The target is a DUF4369 domain-containing protein from Sphingobacterium.

Target sequence: MKSNYFILLFLLITISTTGGIYGQVRVVEKAEREIYRSGKNTAYEIGSFELKNGQRKIYFRDCNEKENKLSFGEVILQSQQDFDYLYTVITDGFNQKVDLPIKIDLGDSYLFLHYDKVIGATILQIGHAYKNTPYKKMLSTTLSKKDINKLFEK

Starting minibinder: QNFNYTEEELKELMEESDSEHVIQVLEQMLMRLEARGGSPEDRRMARLVRRVLRFMRSRRFFRNQ

A model of the two together, with the target as the first chain:
């Protein structure tokens, strides 16, 4: 009874400790993982998330409102590959002279890339509009290349 | 941090920093420039900083898209 029970109890404790990973209250994974967020609760708010189905989300507060209506543009990319491709399109625009907005077809909506220069530095505004309501175009705050790298986890 | 940036140093700041940091630096720089009593050089730099801040905080209405 003596040392044999102690060995069996110790083995049961060891097994329970290993199995404790499975026997604990299971932490439910978040539906979204925050990649980046800037300007929370301000007119400059913008961020990105990883969704549980492998989709990526970019959201931004609309700076194009006339009457301080609180609204957000939201862009869903179906995969990490689409997200990474969008990153390359955006960063290529920073390296080129872009006179007109780059327009990207997302299926039911358009994404617009508006580049400009301030004191020789290139900046970007992202626009979004659904195809059925093109007059409701939403514009982000101005973004540097550094902001883009953070939004895309680069 | 030194808030007496040249125009080239401001360009580098904008290229190498996120927009939230740039705005914070420019706001502090503007406050110090306005407190210094406005030499012609200070007034020129303050106008440049205000222009950059306005552009970075701009609410643009996009009309031709």
């Amino acid at each position: 009874m003596k040392s044999n029970y102690f060995i069996l109890l110790f083995l049961l404790i060891t097994i329970s400790t290993t199995g404790g990973i499975y026997g604990q209250v299971r932490v439910v994974e978040k539906a979204e993982r925050e990649i980046y967020r800037s300007g929370k609760n301000t007119a400059y708010e913008i961020g990105s998330f990883e969704l549980k189905n492998g989709q990526r989300k970019i959201y931004f507060r609309d700076c194009n409102e006339k009457e301080n209506k609180l609204s957000f543009g939201e862009v869903i990319l179906q995969s990490q590959q689409d997200f990474d491709y969008l990153y390359t399109v955006i960063t290529d625009g920073f390296n080129q002279k872009v006179d007109l907005p780059i327009k990207i077809d997302l299926g039911d909506s358009y994404l617009f890339l508006h580049y400009d220069k301030v004191i020789g530095a290139t900046i970007l505004q992202i626009g979004h509009a659904y195809k059925n309501t093109p007059y409701k175009k939403m514009l982000s705050t101005t973004l540097s290349k550094k902001d883009i790298n953070k939004l895309f986890e680069k | 941090q030194n808030f007496n940036y040249t125009e080239e140093e401001l360009k580098e700041l904008m290229e190498e920093s996120d927009s939230e940091h740039v705005i914070q630096v420019l706001e502090q720089m503007l406050m110090r420039l306005e407190a210094r009593g406005g030499s012609p050089e200070d007034r020129r730099m303050a106008r440049l900083v205000r222009r950059v801040l306005r552009f970075m905080r701009s609410r643009r209405f996009f009309r031709n898209q």

Every structure and outcome here is a computed prediction, and no affinity has been measured.

## Step 1: positions 18, 20, 55

The binder mutations are aspartate 18 to glutamine, glutamate 20 to lysine and phenylalanine 55 to histidine. The starting design, our parent, has no reliable placement, so its contacts are unknown. With these mutations, binding would probably be compromised. The variant is equally unplaced, leaving no contacts to explain why.

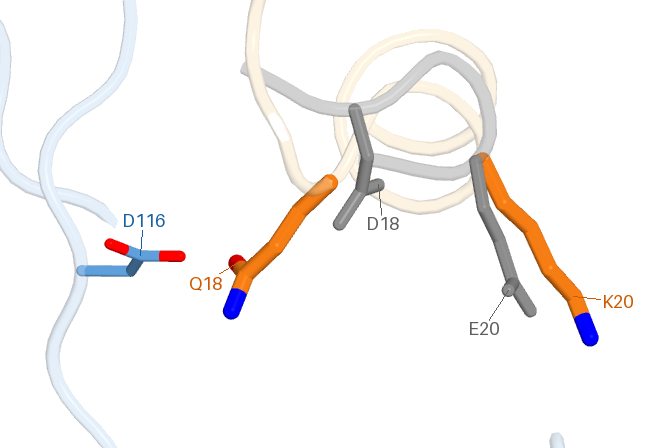
Aspartate 18 to glutamine and glutamate 20 to lysine, overlaid near target Asp116, with old side chains gray, new ones orange and target residues blue. Each close-up shows one of several predicted models, with close polar atoms joined by dashes; only those that persist from model to model count as bonds in the text.

## Step 2: positions 12, 14, 62

The same parent gets glutamate 12 to lysine, methionine 14 to isoleucine and phenylalanine 62 to valine. Predicted affinity moves upward, and this becomes the parent. A defined complex appears: Ile14, in helix 1, rests against target Ile119 and Ala121, Val62 grazes target Asn64, and Lys12 has no steady partner. Hydrophobic packing by Ile14 is a plausible cause, though untested alone.

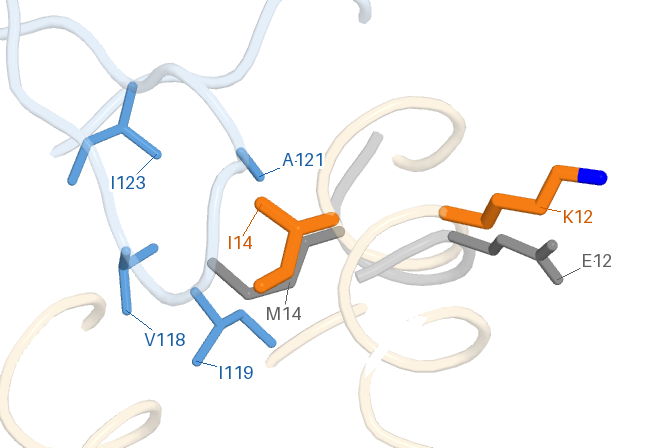
Methionine 14 to isoleucine and glutamate 12 to lysine, with target Val118, Ile119 and Ala121.

## Step 3: positions 10, 52, 62

Next come leucine 10 to phenylalanine, valine 52 to isoleucine and valine 62 to methionine. Leu10 and Val52 both pack against target Ile119, Val52 also against Val118, and Val62 grazes Asn64. The result is predicted to be a poorer binder. Ile52 keeps its partners and Met62 reaches target Leu139, but Phe10 only skims Ile119 and Ile14 loses it. Extra bulk may unsettle this hydrophobic cluster.

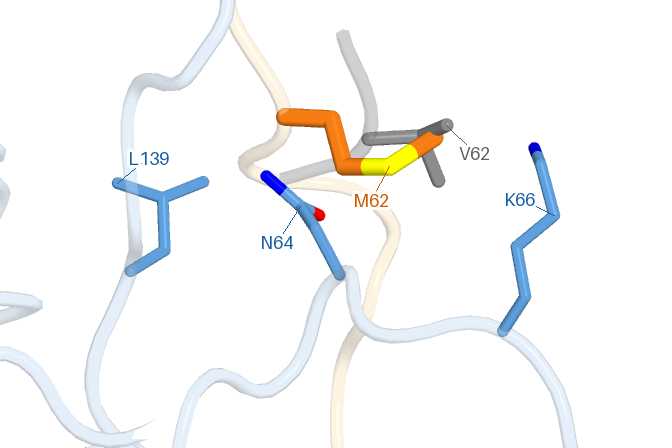
Valine 62 to methionine, with target Asn64, Lys66 and Leu139.

## Step 4: positions 63, 65

The tail gets arginine 63 to leucine and glutamine 65 to glycine. Only Gln65 touches the target, lightly, at Lys137. The pair is modelled as affinity-reducing. Neither replacement makes steady contact, while binder Asp18, Phe55 and Phe61 lose contacts with target Lys146, Thr142 and Gln125, respectively. The effect seems indirect.

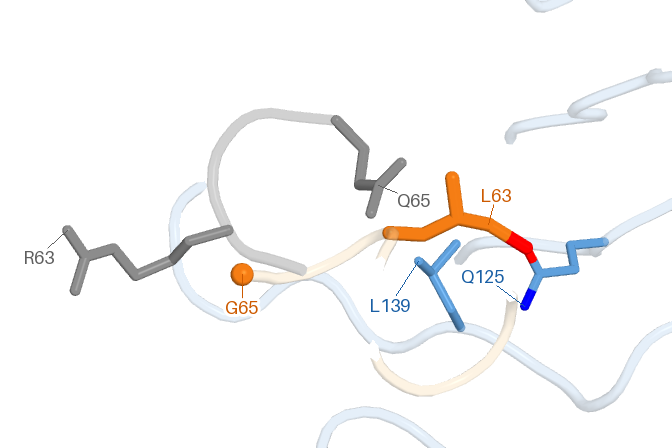
Glutamine 65 to glycine and arginine 63 to leucine, overlaid near target Gln125 and Leu139.

## Step 5: positions 7, 57, 65

Here we have glutamate 7 to leucine, arginine 57 to tyrosine and glutamine 65 to methionine. Arg57 lies against target Tyr44, while Glu7 and Gln65 brush Ile119 and Lys137. The computed outcome is a loss, with no dependable placement. Arginine can stack on aromatic rings, so replacing it may contribute.

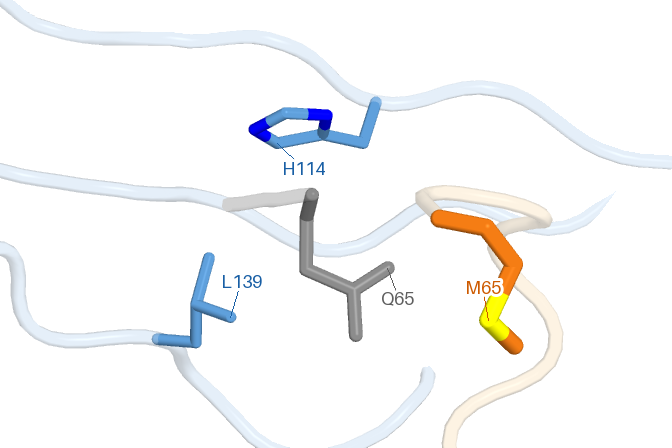
Glutamine 65 to methionine, overlaid on the parent's pose near target His114 and Leu139.

## Step 6: positions 11, 61

This step pairs lysine 11 to threonine with phenylalanine 61 to asparagine. Lys11 covers target Gly120 and Ala121, and Phe61 contacts His114, Gln125 and Leu139. Binding would probably be badly compromised, and the binder cannot be reliably placed. Both replacements are smaller and likely offer too little nonpolar surface.

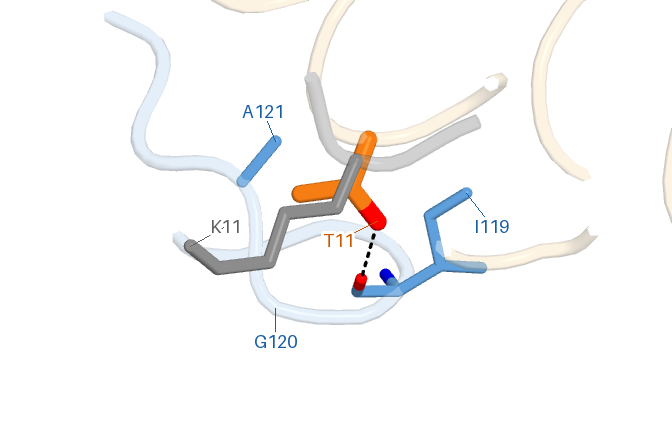
Lysine 11 to threonine, with target Ile119, Gly120 and Ala121.

## Step 7: position 18

The only mutation is aspartate 18 to tyrosine. This loop residue packs against target Lys146 and forms a salt bridge with Lys150, despite the like-charged Asp147 nearby. Predicted affinity falls sharply, and the complex becomes uncertain. A bulky neutral ring cannot make that salt bridge, suggesting the two lysines favor an acidic partner.

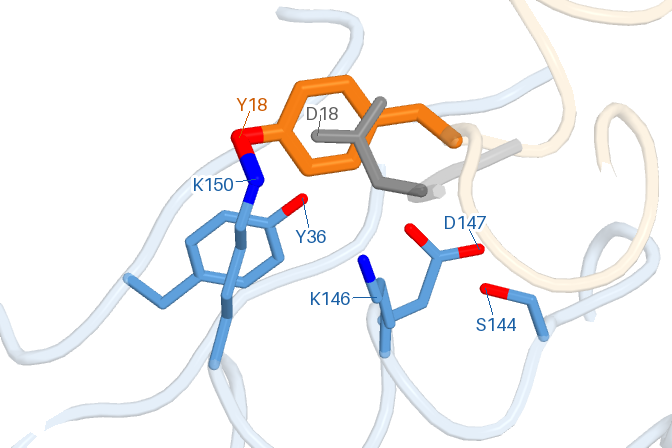
Aspartate 18 to tyrosine, with target Lys146, Asp147 and Lys150.

## Step 8: positions 59, 65

Now try arginine 59 to phenylalanine and glutamine 65 to lysine. Arg59 packs on target Cys63 and hydrogen bonds to its backbone, and Gln65 skims Lys137. This is predicted to leave a poorer binder, without a trustworthy pose. Phenylalanine may suit this polar loop badly, or Lys65 may repel target Lys137.

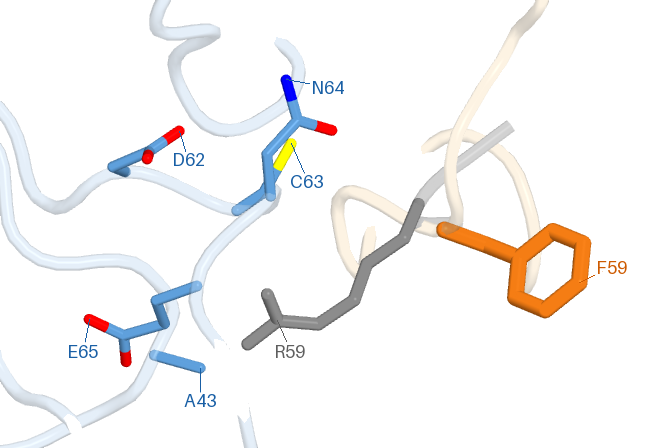
Arginine 59 to phenylalanine, with target Asp62, Cys63 and Asn64.

## Step 9: positions 11, 61, 62

The mutations are lysine 11 to glutamate, phenylalanine 61 to valine and valine 62 to tryptophan. The originals meet target Gly120 and Ala121, the His114/Gln125/Leu139 patch and, faintly, Asn64, respectively. The combination is computed to be strongly affinity-reducing, with no clear placement. As in step 6, positions 11 and 61 change together, so either could be responsible, as could Trp62.

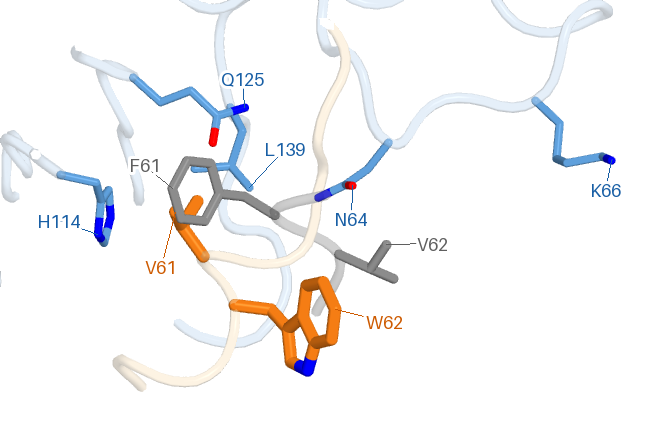
Phenylalanine 61 to valine and valine 62 to tryptophan, with target Asn64, His114 and Leu139.

## Step 10: positions 48, 55

Helix 3 gets leucine 48 to phenylalanine and phenylalanine 55 to glutamine. Leu48 grazes target Ile119, while Phe55 packs on Val118 and Ile123 and bonds to Thr142 through its backbone. The predicted outcome is a loss. Phe48 packs more fully on Ile119, but Gln55 keeps only Val118, and binder Asp18 leaves target Lys146. Other contacts form, so the cause is unclear.

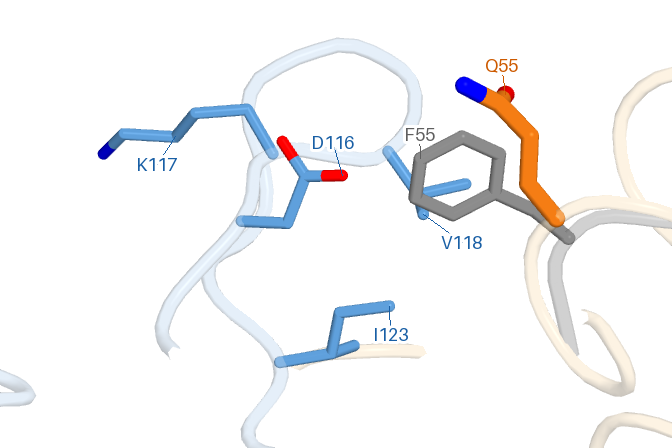
Phenylalanine 55 to glutamine, with target Val118 and Ile123.

## Step 11: positions 14, 15, 59

Next are isoleucine 14 to leucine, glutamate 15 to tryptophan and arginine 59 to threonine. Ile14 touches target Ile119 and Ala121, Glu15 shares Ala121, and Arg59 holds Cys63. Binding would probably suffer greatly, and no convincing complex remains. Reshaping two neighbors over Ala121 may spoil helix 1's fit, though Thr59 could also contribute.

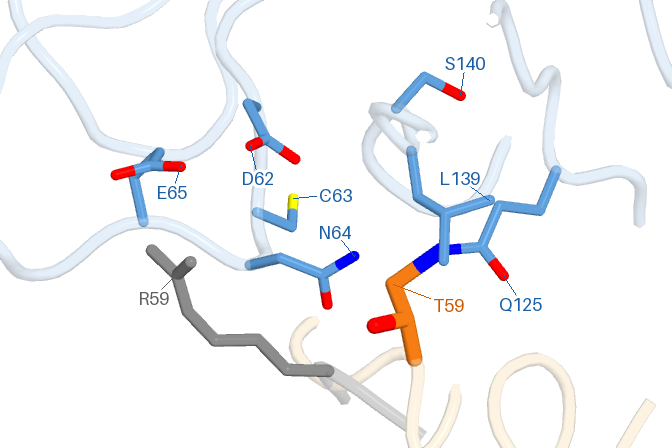
Arginine 59 to threonine, with target Cys63, Asn64 and Glu65.

## Step 12: positions 16, 48, 51

This step combines glutamate 16 to lysine, leucine 48 to tryptophan and arginine 51 to histidine. Glu16 brushes target Lys146, and the other two brush Ile119. Expected affinity drops steeply, and the placement becomes unreliable. Lys16 may repel Lys146, or Trp48 may crowd Ile119.

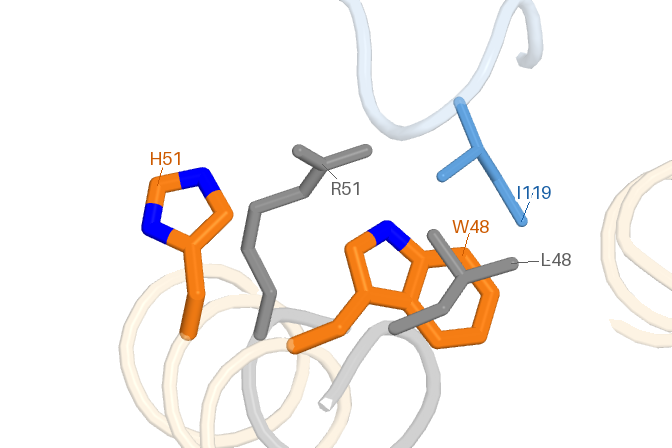
Leucine 48 to tryptophan and arginine 51 to histidine, with target Ile119.

## Step 13: positions 10, 16, 62

Now we make leucine 10 to isoleucine, glutamate 16 to aspartate and valine 62 to histidine. Leu10 packs on target Ile119, while Glu16 and Val62 skim Lys146 and Asn64. Predicted binding is essentially unchanged, so the parent stays. Ile10 and Asp16 retain their contacts, and His62 grazes target Lys137 instead. Preserving hydrophobicity at 10 and charge at 16 likely helps.

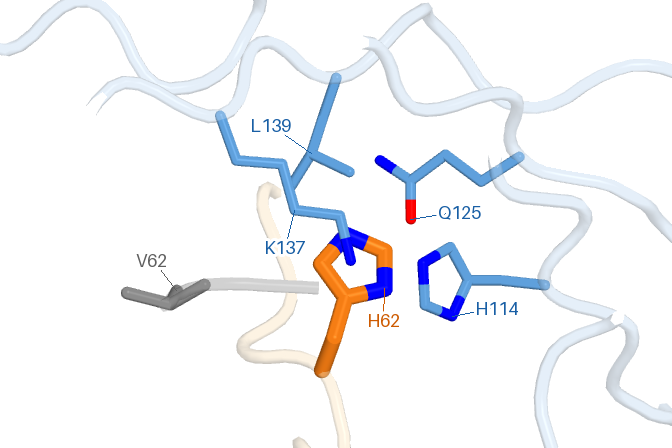
Valine 62 to histidine, overlaid near target His114, Lys137 and Leu139.

## Step 14: positions 17, 59

The mutations are serine 17 to glutamine and arginine 59 to leucine. Ser17's backbone bonds to target Ser144, and Arg59 engages Cys63. The pair is modelled as affinity-reducing. Gln17 keeps the backbone bond, but Leu59 finds no partner, and binder Asp18 slips off target Lys146. Either loss might matter.

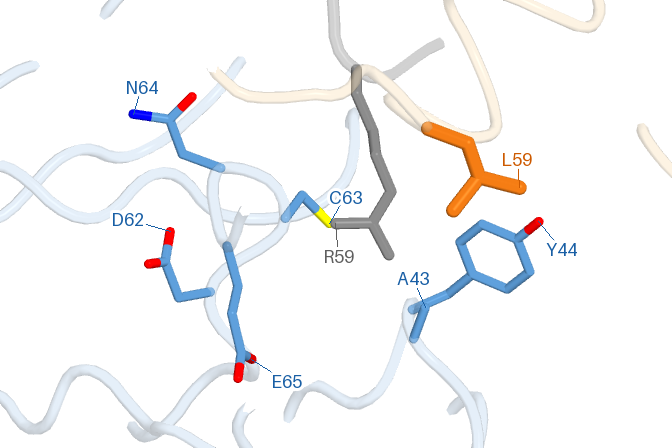
Arginine 59 to leucine, with target Tyr44, Cys63 and Glu65.

## Step 15: position 56

Here the single mutation is methionine 56 to phenylalanine, in helix 3, where Met56 rests on target Thr142. The predicted outcome is a large gain, making this the parent. Phe56 keeps Thr142 and adds target Ile123. The broad, rigid ring probably fills this hydrophobic spot better than flexible methionine.

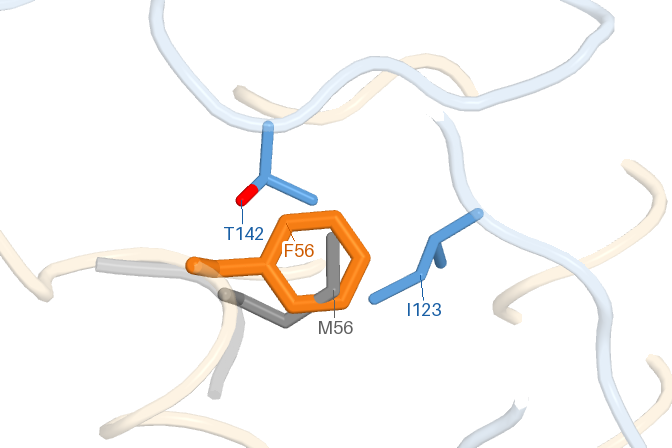
Methionine 56 to phenylalanine, with target Ile123 and Thr142.

## Step 16: positions 31, 55, 64

We try methionine 31 to glutamate, phenylalanine 55 to glutamate and asparagine 64 to arginine. Met31 has no steady partner, Phe55 meets target Val118, Ile123 and Thr142, and Asn64 skims Lys137. Binding would probably be about the same, and nothing carries forward. Glu31 and Arg64 make no steady contact, while Glu55 loses only Ile123. Phe56 may now cover that residue adequately.

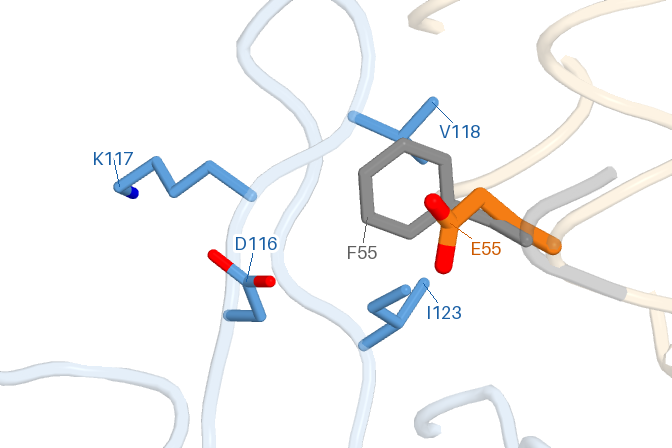
Phenylalanine 55 to glutamate, with target Lys117, Val118 and Ile123.

## Step 17: position 59

The mutation is arginine 59 to glutamate. In this parent, Arg59 packs on target Cys63, bonds to Glu65's backbone and sits near the like-charged Arg61. Predicted affinity hardly moves, so the parent stands. Glu59 has no steady contact, but binder Ser58 and Phe61 pick up target Tyr44 and Asp116. Arginine looks dispensable here, which cautions against blaming its removal for the earlier losses.

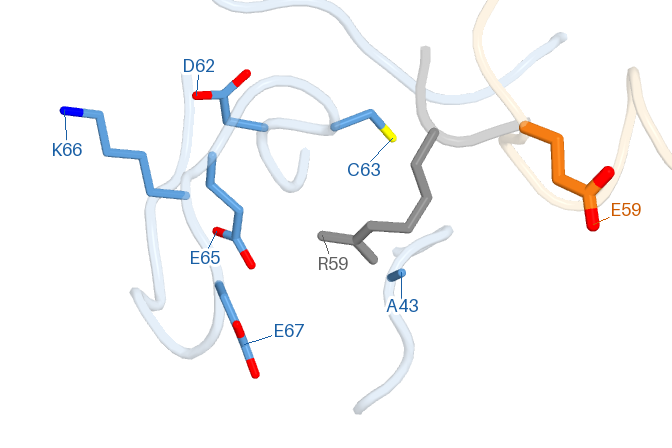
Arginine 59 to glutamate, with target Cys63, Glu65 and Lys66.

## Step 18: position 17

Next is serine 17 to asparagine, at the residue whose backbone bonds to target Ser144. This is predicted to leave binding roughly unchanged, and it is not kept. Asn17 makes the same bond, which needs no particular side chain.

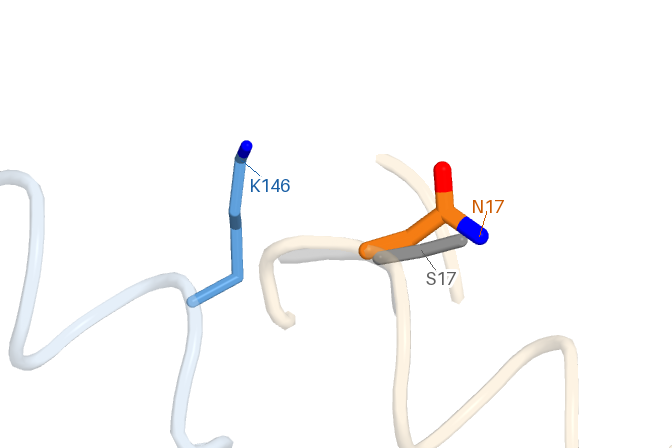
Serine 17 to asparagine, with target Lys146.

## Step 19: positions 55, 58

This step pairs phenylalanine 55 to leucine with serine 58 to glycine. Phe55 contacts target Val118, Ile123 and Thr142, while Ser58 has no steady partner. The pair is computed to be affinity-enhancing and is kept. Leu55 retains Val118 and Thr142, and the backbones of Gly58 and Phe56 now bond to target Thr141. Binder Ile23 and Arg60 gain target Tyr44 and Leu139, although Ile14, Glu20 and Val52 each lose a contact. Glycine's flexibility may let the loop settle closer, but neither mutation is tested alone.

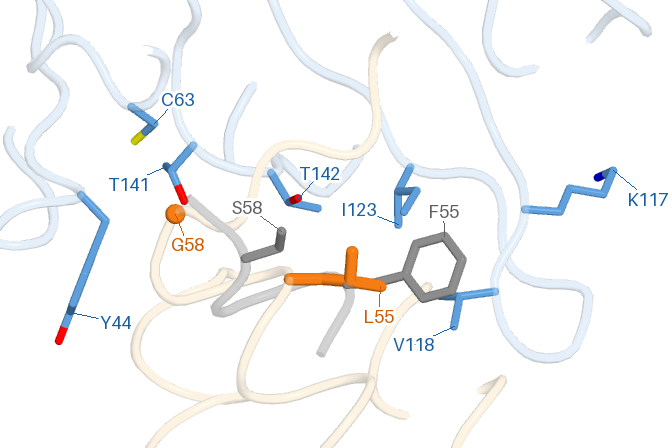
Phenylalanine 55 to leucine and serine 58 to glycine, with target Val118, Thr141 and Thr142.

## What the predictions favor

The best design combines steps 2, 15 and 19, and is predicted to bind far better than the start, with a confident interface.

Final sequence: QNFNYTEEELKKLIEESDSEHVIQVLEQMLMRLEARGGSPEDRRMARLVRRVLRLFRGRRFVRNQ

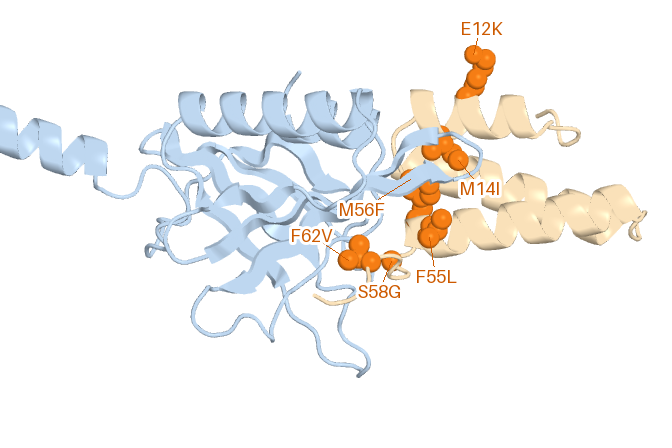
The final complex, with target pale blue, binder pale orange and mutated side chains as orange spheres.

The predictions favor nonpolar cover for the target's Val118 to Ala121 stretch, supplied by binder Leu10, Ile14, Leu48, Leu55 and the long side chains of Lys11 and Glu15. Phenylalanine at 56, against target Thr142, is the clearest single gain. Backbone bonds from binder 55, 56 and 58 hold target Thr141 and Thr142, possibly helped by glycine at 58.

They also favor an acidic residue at 18 facing target Lys146 and Lys150, with binder Ser19 bonding to target Ser38 and Asp147. An aromatic at 61 appears to suit target His114, Ile123 and Gln125, and binder Ile23 and Arg57 rest on target Tyr44. Position 17 tolerates asparagine, and 59 tolerates glutamate once Phe56 is present.

Avoid tyrosine at 18. On weaker evidence from combined mutations, also avoid shrinking 61, replacing Lys11, putting lysine at 16, or introducing large rings at 10, 15 and 48.